# Side-chain swaps in a nanobody against a putative pre-16S rRNA nuclease

The target is a putative pre-16S rRNA nuclease from Bacillota.

Target sequence: MEKRIIAFDIGDKRVGVAVSDPFNTFALPASTFFRTKNAEEDAEKLAALAREKEAGLIVCGLPFNFDGSESAQTIKTKKFAQLLEARTELPVVFEDERFTTMEAERVLISGGVRRENRKQSIDSIAASYILEGYLNKRNKGANQ

Starting nanobody, numbered sequentially along the chain: EVQLVESGGGLVQAGGSLRLSCVASGITIKDQVMAWYRQPPGNERDWVATILIAWIRYADSVKGRFTVSRDNAKNTLYLQMNSLEPEDTATYYCWDFETDIWGQGTLVTVSS

Predicted complex (target, then binder):
Amino acid sequence: MEKRIIAFDIGDKRVGVAVSDPFNTFALPASTFFRTKNAEEDAEKLAALAREKEAGLIVCGLPFNFDGSESAQTIKTKKFAQLLEARTELPVVFEDERFTTMEAERVLISGGVRRENRKQSIDSIAASYILEGYLNKRNKGANQ
Amino acid sequence: EVQLVESGGGLVQAGGSLRLSCVASGITIKDQVMAWYRQPPGNERDWVATILIAWIRYADSVKGRFTVSRDNAKNTLYLQMNSLEPEDTATYYCWDFETDIWGQGTLVTVSS
């Protein structure tokens, strides 16, 4: 049985969501989840989404500083990932996300997407880059 | 009820061009993550291209030859295929991620 892989780009106000395609070869931007004031409630809803997508693995982006050191946001992300792991009982792995949001925005700007419409998609596209990074490493490891 | 209907397939000589269409009903495609896949004879379904608004990704095997686009007024997704090669022979499917609905496919045969 082949389970999907779901990725989260965890922010303070929004979580970008990406899911692997049905064949686990590509990352698809899925949605943006808007956070509440209650992290436990947020984690439960994202866990329900992971179950809906029949995920067998969670990938979370880690927002390091540009120099690679941990930030306050890195710590927040790790704490939230613990809630996700507890609620889903799925393995959680981390991927470096230092540049994914900038790249997502760059692509939409070059395509003429208005600022208002970019906000709706940037998070899910950035999450797809996080998942793509994981898939590339996984596939290279399998080939070697 | 959501439906995706592909058209535009046919027999074409190597080096030729075709434009595939995917007309959607029951959903509005302008903000959907949509993709083209293809299934060569006797093989598994392969990813070709994905679109979300202006964010577009292509499989390496089709980059520079295929272009995906969307006409929101006609609720239609397109795949422009140029410089076709025999290995592009396949049934081409459009797919909507949110609904997980596939079209019934349109056959493209590229002869040498």

All structures and binding effects here come from computation rather than measurement.

## Leu52 to Phe, Ala54 to Gly, Arg57 to Ser

All three swaps lie in the binder's CDR2. Leu52 rests against the target's Pro29 and Ile125, Ala54 meets its Gly111, and Arg57 forms a salt bridge with its Glu132.

The swaps render the binder less potent in the prediction, and the starting design stays. No reliable pose emerges. A looser loop or the loss of a charge pair could be responsible.

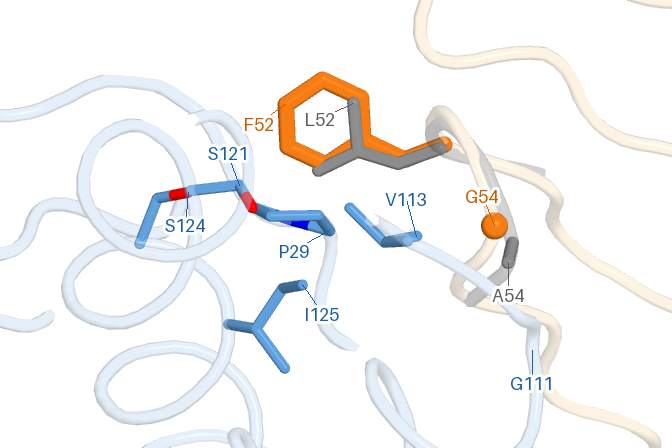
Leu52 to Phe and Ala54 to Gly near target Pro29, Gly111 and Ile125, with old side chains gray, new ones orange and target residues blue. The close-ups each come from a single predicted structure, whose polar contacts are dashed; the text counts only contacts that most of the models share.

## Glu98 to Lys

Glu98, in CDR3, has no lasting contact with the target.

Adding this charge reversal should make binding tighter, and the mutant becomes the best design so far. Lys98 finds no steady partner either, so contacts do not explain the gain.

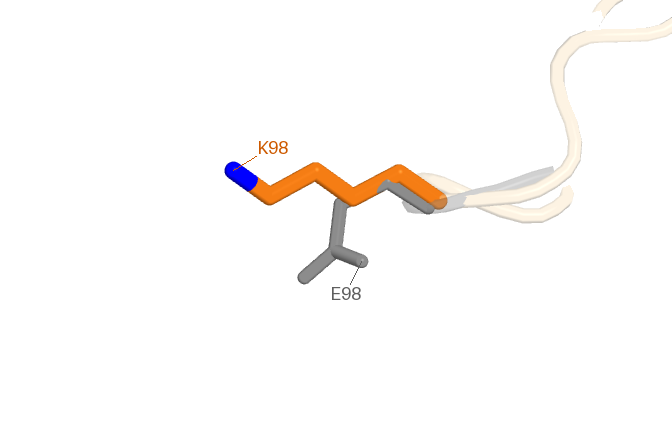
Glu98 to Lys, with no target residue near enough to draw.

## Ile53 to Leu, Arg57 to Ala, Trp95 to Met

In CDR2, Ile53 touches the target's Val113, while Arg57 now leans on its Phe26 as well as pairing with Glu132. Trp95, in CDR3, covers the target's Pro22 and Leu28.

After these swaps, the binder is predicted to hold on far more loosely than the best design so far, and they are dropped. Its placement is uncertain. Removing a broad ring and a salt bridge together may sacrifice too much.

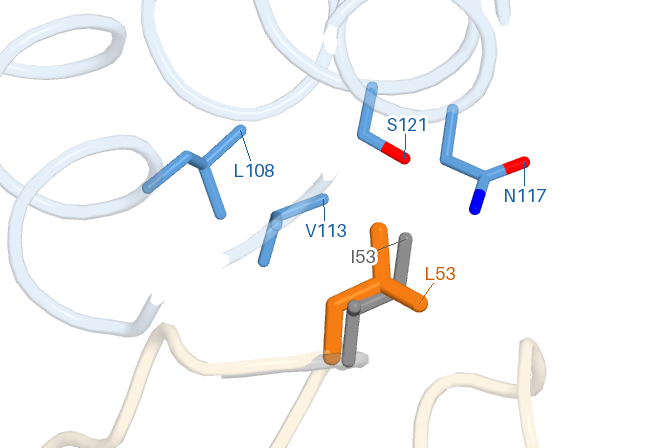
Ile53 to Leu beside target Leu108 and Val113.

## Asp31 to Leu, Thr50 to Arg

Asp31, in CDR1, grazes the target's Gln120, and Thr50, in CDR2, lies against its Phe26.

Here the pair lowers predicted binding and is not kept. The model gives no dependable complex. Arginine may be awkward in a space that held a small threonine, but its effect cannot be separated from that of the leucine.

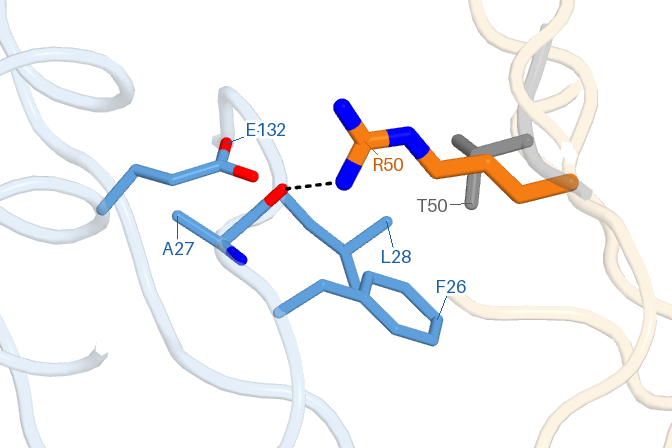
Thr50 to Arg among target Phe26, Ala27, Leu28 and Glu132.

## Thr50 to Asp, Leu52 to Val, Phe97 to Tyr

Thr50 and Leu52 contact the target's Phe26, Pro29 and Ile125 between them. Phe97, in CDR3, sits on a nonpolar strand surface formed by the target's Val19, Leu28 and Ala30.

With these swaps, the modelled hold loosens sharply, so they are discarded. No pose can be trusted. A carboxylate and a hydroxyl may be costly to bury here, and valine has less reach than leucine.

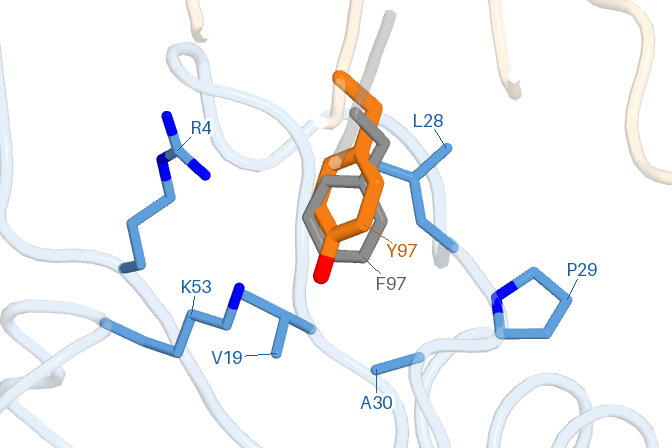
Phe97 to Tyr by target Val19, Leu28 and Ala30.

## Leu52 to Asn, Ile53 to Lys, Ala54 to Pro

These consecutive CDR2 residues touch the target's Pro29, Ile125, Val113 and Gly111.

This mutant probably binds much worse, by prediction, and is set aside without a settled pose. Two nonpolar side chains turn polar while proline constrains the backbone, and any of these could disrupt the loop's fit.

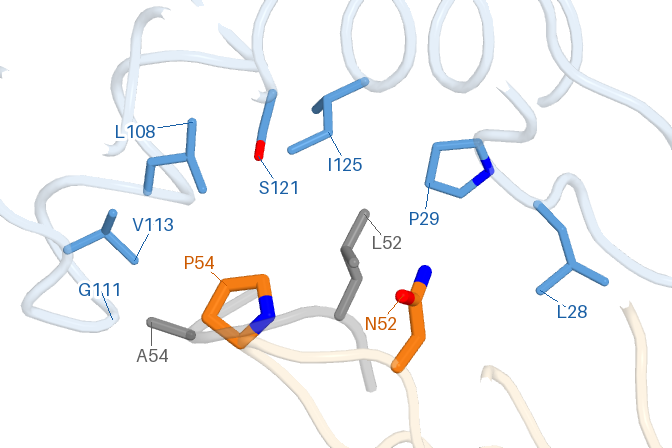
Leu52 to Asn and Ala54 to Pro near target Pro29, Gly111 and Ile125.

## Ile53 to Arg

The binder's Ile53 makes a hydrophobic contact with Val113, in a target loop.

Arginine renders the binder far less potent in the prediction, and isoleucine stays. The mutant cannot be placed with confidence. Since this swap acts alone, it suggests that a long, charged side chain is a poor partner for that valine.

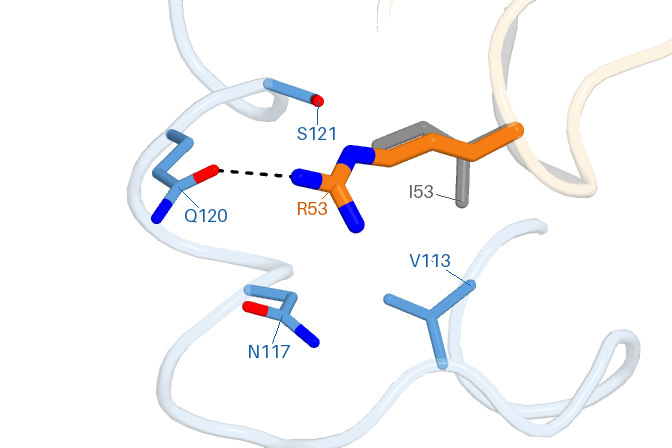
Ile53 to Arg near target Val113, Asn117, Gln120 and Ser121.

## Leu52 to Phe, Phe97 to Leu

Leu52 spans the target's Pro29 and Ile125, and Phe97 covers its Val19, Leu28 and Ala30.

Adding this exchange should make binding tighter, and the mutant, which retains Lys98, becomes the best design so far. Both positions keep their partners, and Phe52 also reaches the target's Ser121. The backbones of Leu97 and Lys98 hydrogen-bond to the target's Lys53, and the binder's Asp100 gains a salt bridge to its Arg4. Thr50 shifts from the target's Phe26 to Leu28, and Arg57 also leaves Phe26. The smaller leucine may let CDR3 settle closer, though neither swap is tested alone.

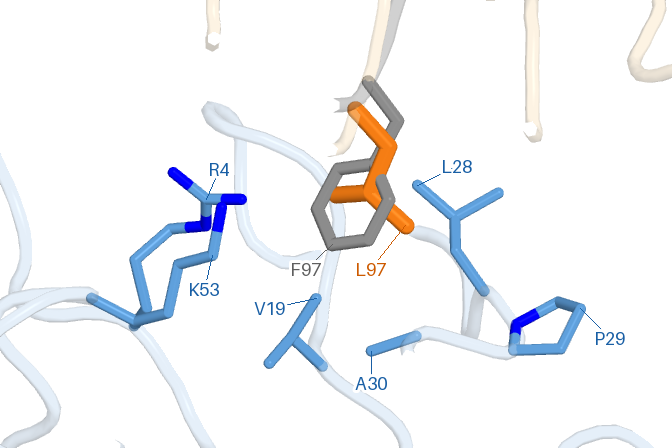
Phe97 to Leu among target Arg4, Val19, Leu28, Ala30 and Lys53.

## Val33 to Ile, Phe52 to Gln, Asp100 to Ala

Val33, in CDR1, touches the target's Leu28 and Pro29, and Phe52 its Pro29, Ser121 and Ile125. Asp100, in CDR3, pairs with the target's Arg4 and Lys53.

After these swaps, the computed hold is much looser than that of the best design so far, which stands. No convincing pose appears. Alanine cannot form either salt bridge, and glutamine gives up a flat ring, so there are at least two plausible causes.

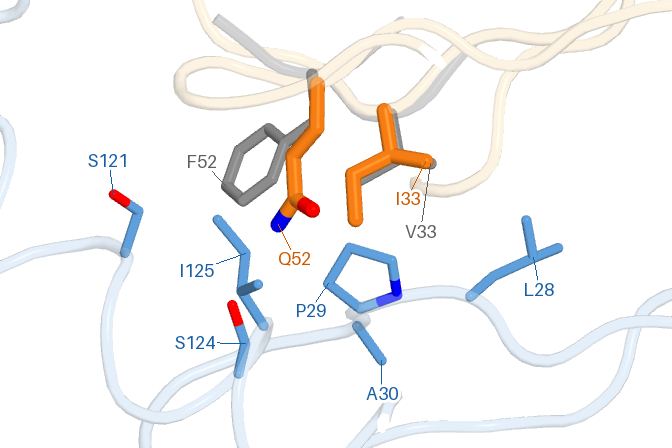
Val33 to Ile and Phe52 to Gln, laid onto the earlier design's pose near target Leu28, Pro29 and Ile125.

## Phe52 to Tyr, Ile53 to Phe, Arg57 to Ser

Within CDR2, Phe52 and Ile53 meet the target's Pro29, Ser121, Ile125 and Val113, and Arg57 pairs with its Glu132.

Here the swaps lower predicted binding greatly and are dropped. Tyr52 keeps the same partners and Phe53 adds the target's Asn117, Gln120 and Ser121, but Ser57 loses touch. CDR3 also loses its backbone bonds to the target's Lys53 and its bridge to Arg4. Extra bulk in one loop may shift the binder at the other's expense.

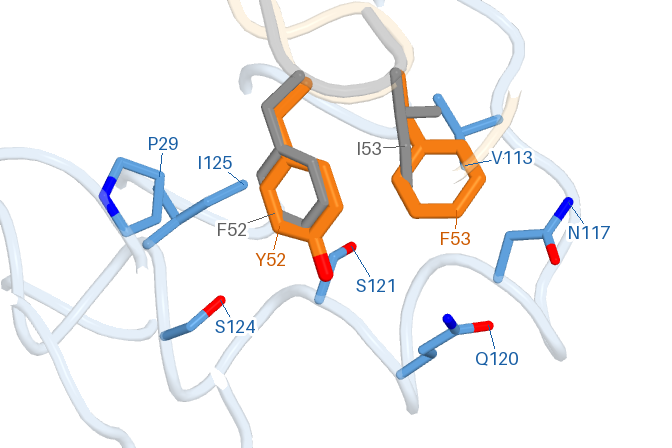
Phe52 to Tyr and Ile53 to Phe near target Pro29, Val113, Ser121 and Ile125.

## Trp95 to Leu

The indole of Trp95 lies across the target's Pro22 and Leu28.

With leucine, the predicted hold loosens, so tryptophan remains. Leu95 only brushes Pro22 and misses Leu28, and the binder's framework Trp102 also loses Pro22. The large ring seems to bridge the two target residues and support its neighbor.

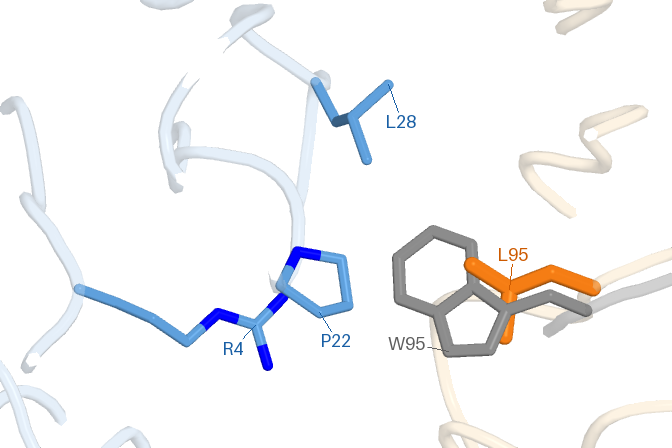
Trp95 to Leu near target Arg4, Pro22 and Leu28.

## Phe52 to Trp, Trp55 to Tyr, Trp95 to Leu

Phe52 and Trp95 both lie against nonpolar target residues. Trp55, in CDR2, contacts the target's Pro29, Val107, Ile125 and Tyr129, also hydrogen-bonding to the last.

The mutant is expected to bind far worse and is not kept. Its pose is unresolved. Leu95 is already unfavorable alone, and resizing two CDR2 rings around the target's Pro29 probably compounds the loss.

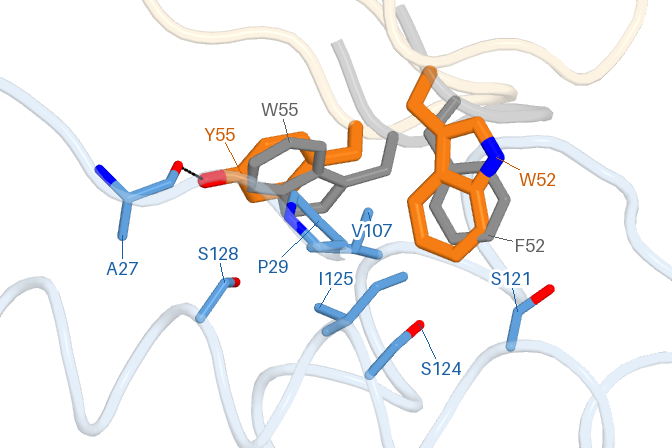
Phe52 to Trp and Trp55 to Tyr near target Pro29, Val107 and Ile125.

## Val33 to His, Phe52 to His, Leu97 to Phe

Val33 and Phe52 share the target's Pro29, while Leu97 combines nonpolar contacts with a backbone bond to its Lys53.

These swaps render the modelled binder much less potent, and none is carried forward. His33 hydrogen-bonds to the backbone of Pro29, but His52 loses Ser121 and Ile125, and position 97 loses its bond to Lys53. The binder's Trp55 also slips off Pro29. The new hydrogen bond and a few peripheral contacts apparently fail to compensate.

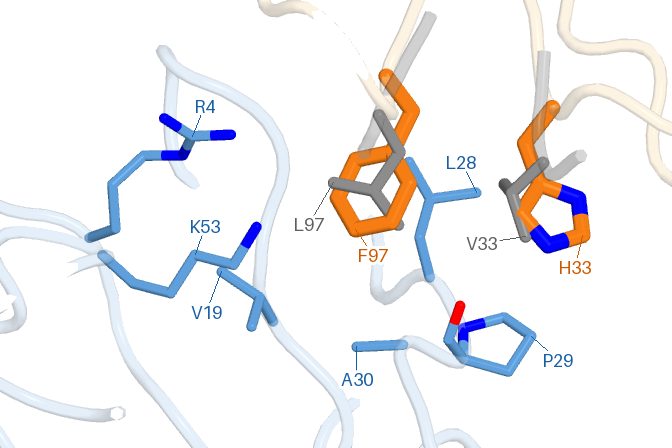
Val33 to His and Leu97 to Phe by target Leu28, Pro29, Ala30 and Lys53.

## Ile53 to Leu, Ala54 to Lys, Trp95 to Phe

Ile53 and Ala54 touch the target's Val113 and Gly111 respectively, and Trp95 spans its Pro22 and Leu28.

Adding these swaps should make binding weaker, so they are left behind. Leu53 merely skims the target's Ser121, and Lys54 takes over Val113. Phe95 keeps Pro22 but not Leu28, and the binder's Tyr37 loses the target's Phe23. As with leucine at 95, a smaller side chain seems unable to bridge both partners.

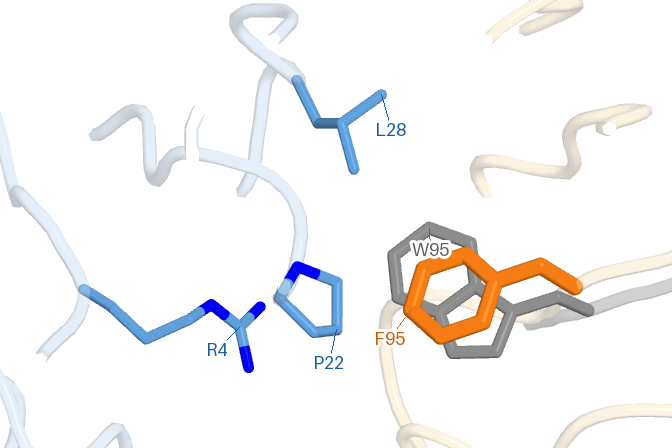
Trp95 to Phe near target Pro22 and Leu28.

## Thr50 to Lys

Thr50, at the base of CDR2, now touches the target's Leu28.

After this swap, the binder is predicted to hold on far more loosely than the best design so far, and Thr50 stays. Lys50 contacts the target's Phe26 and Leu28 and hydrogen-bonds to its Ala27 backbone, while the binder's Lys98 loses its bond to the target's Lys53. The contacts hardly explain so large a fall, although burying a charge in these surroundings could contribute.

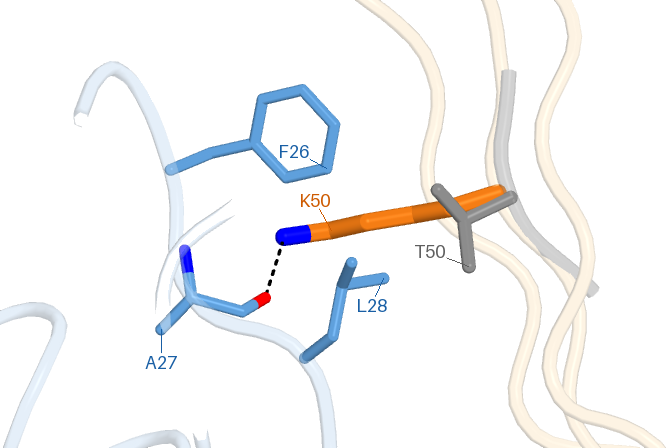
Thr50 to Lys beside target Phe26, Ala27 and Leu28.

## Arg57 to His

Arg57, in CDR2, forms a salt bridge with the target's Glu132.

Here histidine keeps predicted binding about steady, and the best design so far is retained. His57 has no persistent partner, and the binder's Trp55 loses the target's Val107. The salt bridge appears dispensable, so its loss alone is unlikely to explain the earlier declines involving this position.

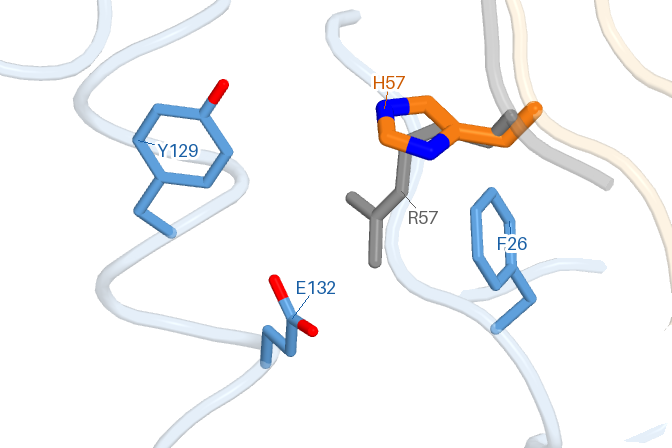
Arg57 to His near target Phe26, Tyr129 and Glu132.

## Gln32 to His, Thr50 to Lys, Phe52 to His

Gln32, in CDR1, makes no steady contact. Thr50 touches the target's Leu28, and Phe52 its Pro29, Ser121 and Ile125.

With these swaps, the computed hold tightens, giving a new best design so far. His32 remains unpartnered, Lys50 lies along Phe26, and His52 keeps Pro29 and Ile125. The binder's Ala54 moves from the target's Gly111 to its helical Val107 and Leu108, while Val33 loses Pro29 and Tyr37 loses some contact with the target's Asp21.

Lys50 is strongly unfavorable alone, so context matters. A smaller ring at 52 may let CDR2 reseat and accommodate the lysine, though His32 could also contribute.

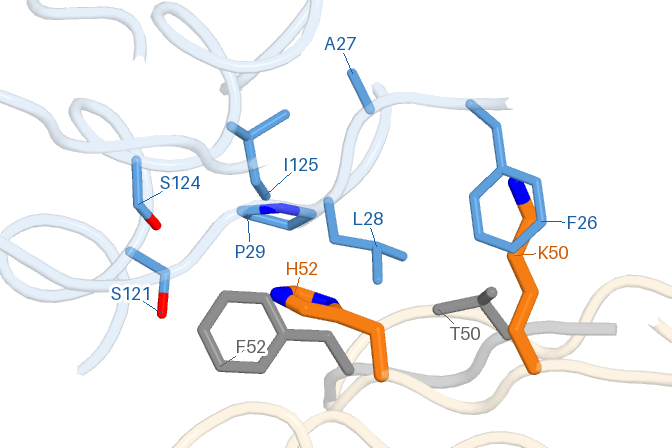
Thr50 to Lys and Phe52 to His near target Phe26, Leu28, Pro29 and Ile125.

## Lys50 to Arg, Leu97 to Asn

Lys50 rests on the target's Phe26. Leu97 touches its Leu28 and Ala30 and bonds through the backbone to its Lys53.

The mutant probably binds much worse, according to the model, and is dropped. Arg50 keeps Phe26 and gains a salt bridge to the target's Glu132, but Asn97 retains only Leu28. Positions 97, 98 and 100 all lose the target's Lys53. A polar amide on this nonpolar patch plausibly unseats CDR3, although arginine may share the cost.

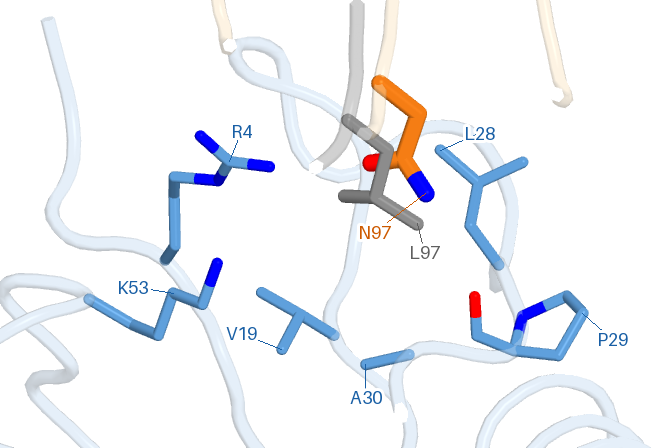
Leu97 to Asn by target Leu28, Ala30 and Lys53.

## What this target wants from a binder

The best design overall carries Gln32 to His, Thr50 to Lys, Leu52 to His, Phe97 to Leu and Glu98 to Lys, and is predicted to bind far better than the starting nanobody.

Final sequence: EVQLVESGGGLVQAGGSLRLSCVASGITIKDHVMAWYRQPPGNERDWVAKIHIAWIRYADSVKGRFTVSRDNAKNTLYLQMNSLEPEDTATYYCWDLKTDIWGQGTLVTVSS

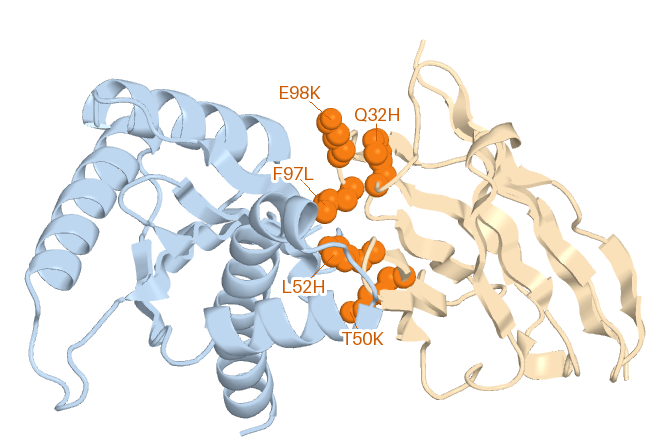
The final complex, with the target pale blue, the binder pale orange and side chains that differ from the start as orange spheres.

The predictions favor broad cover of the target's stretch from Asp21 to Ala30. Framework Tyr37, Arg45, Trp47 and Trp102, none of them varied here, gather around its Phe23 and Phe26, with Tyr37 hydrogen-bonding to Asp21. Val33 touches the target's Leu28, and position 95 does best as a tryptophan bridging Pro22 and Leu28.

In CDR3, they favor nonpolar leucine at 97, lysine at 98 and acidic Asp100, an arrangement that engages the target's Lys53 and Arg4. In CDR2, they favor a modest ring at 52 against the target's Pro29 and Ile125, isoleucine at 53 against Val113, small Ala54 against the helix and Trp55 on Pro29. Lysine at 50 is favored only in the company of His32 and His52, while Arg57 can give way to histidine.

The predictions disfavor arginine at 53, a smaller side chain at 95, and combinations that put polar groups at 97 or pull CDR3 away from the target's Lys53. Added contacts elsewhere do not make up for those losses in these mutants.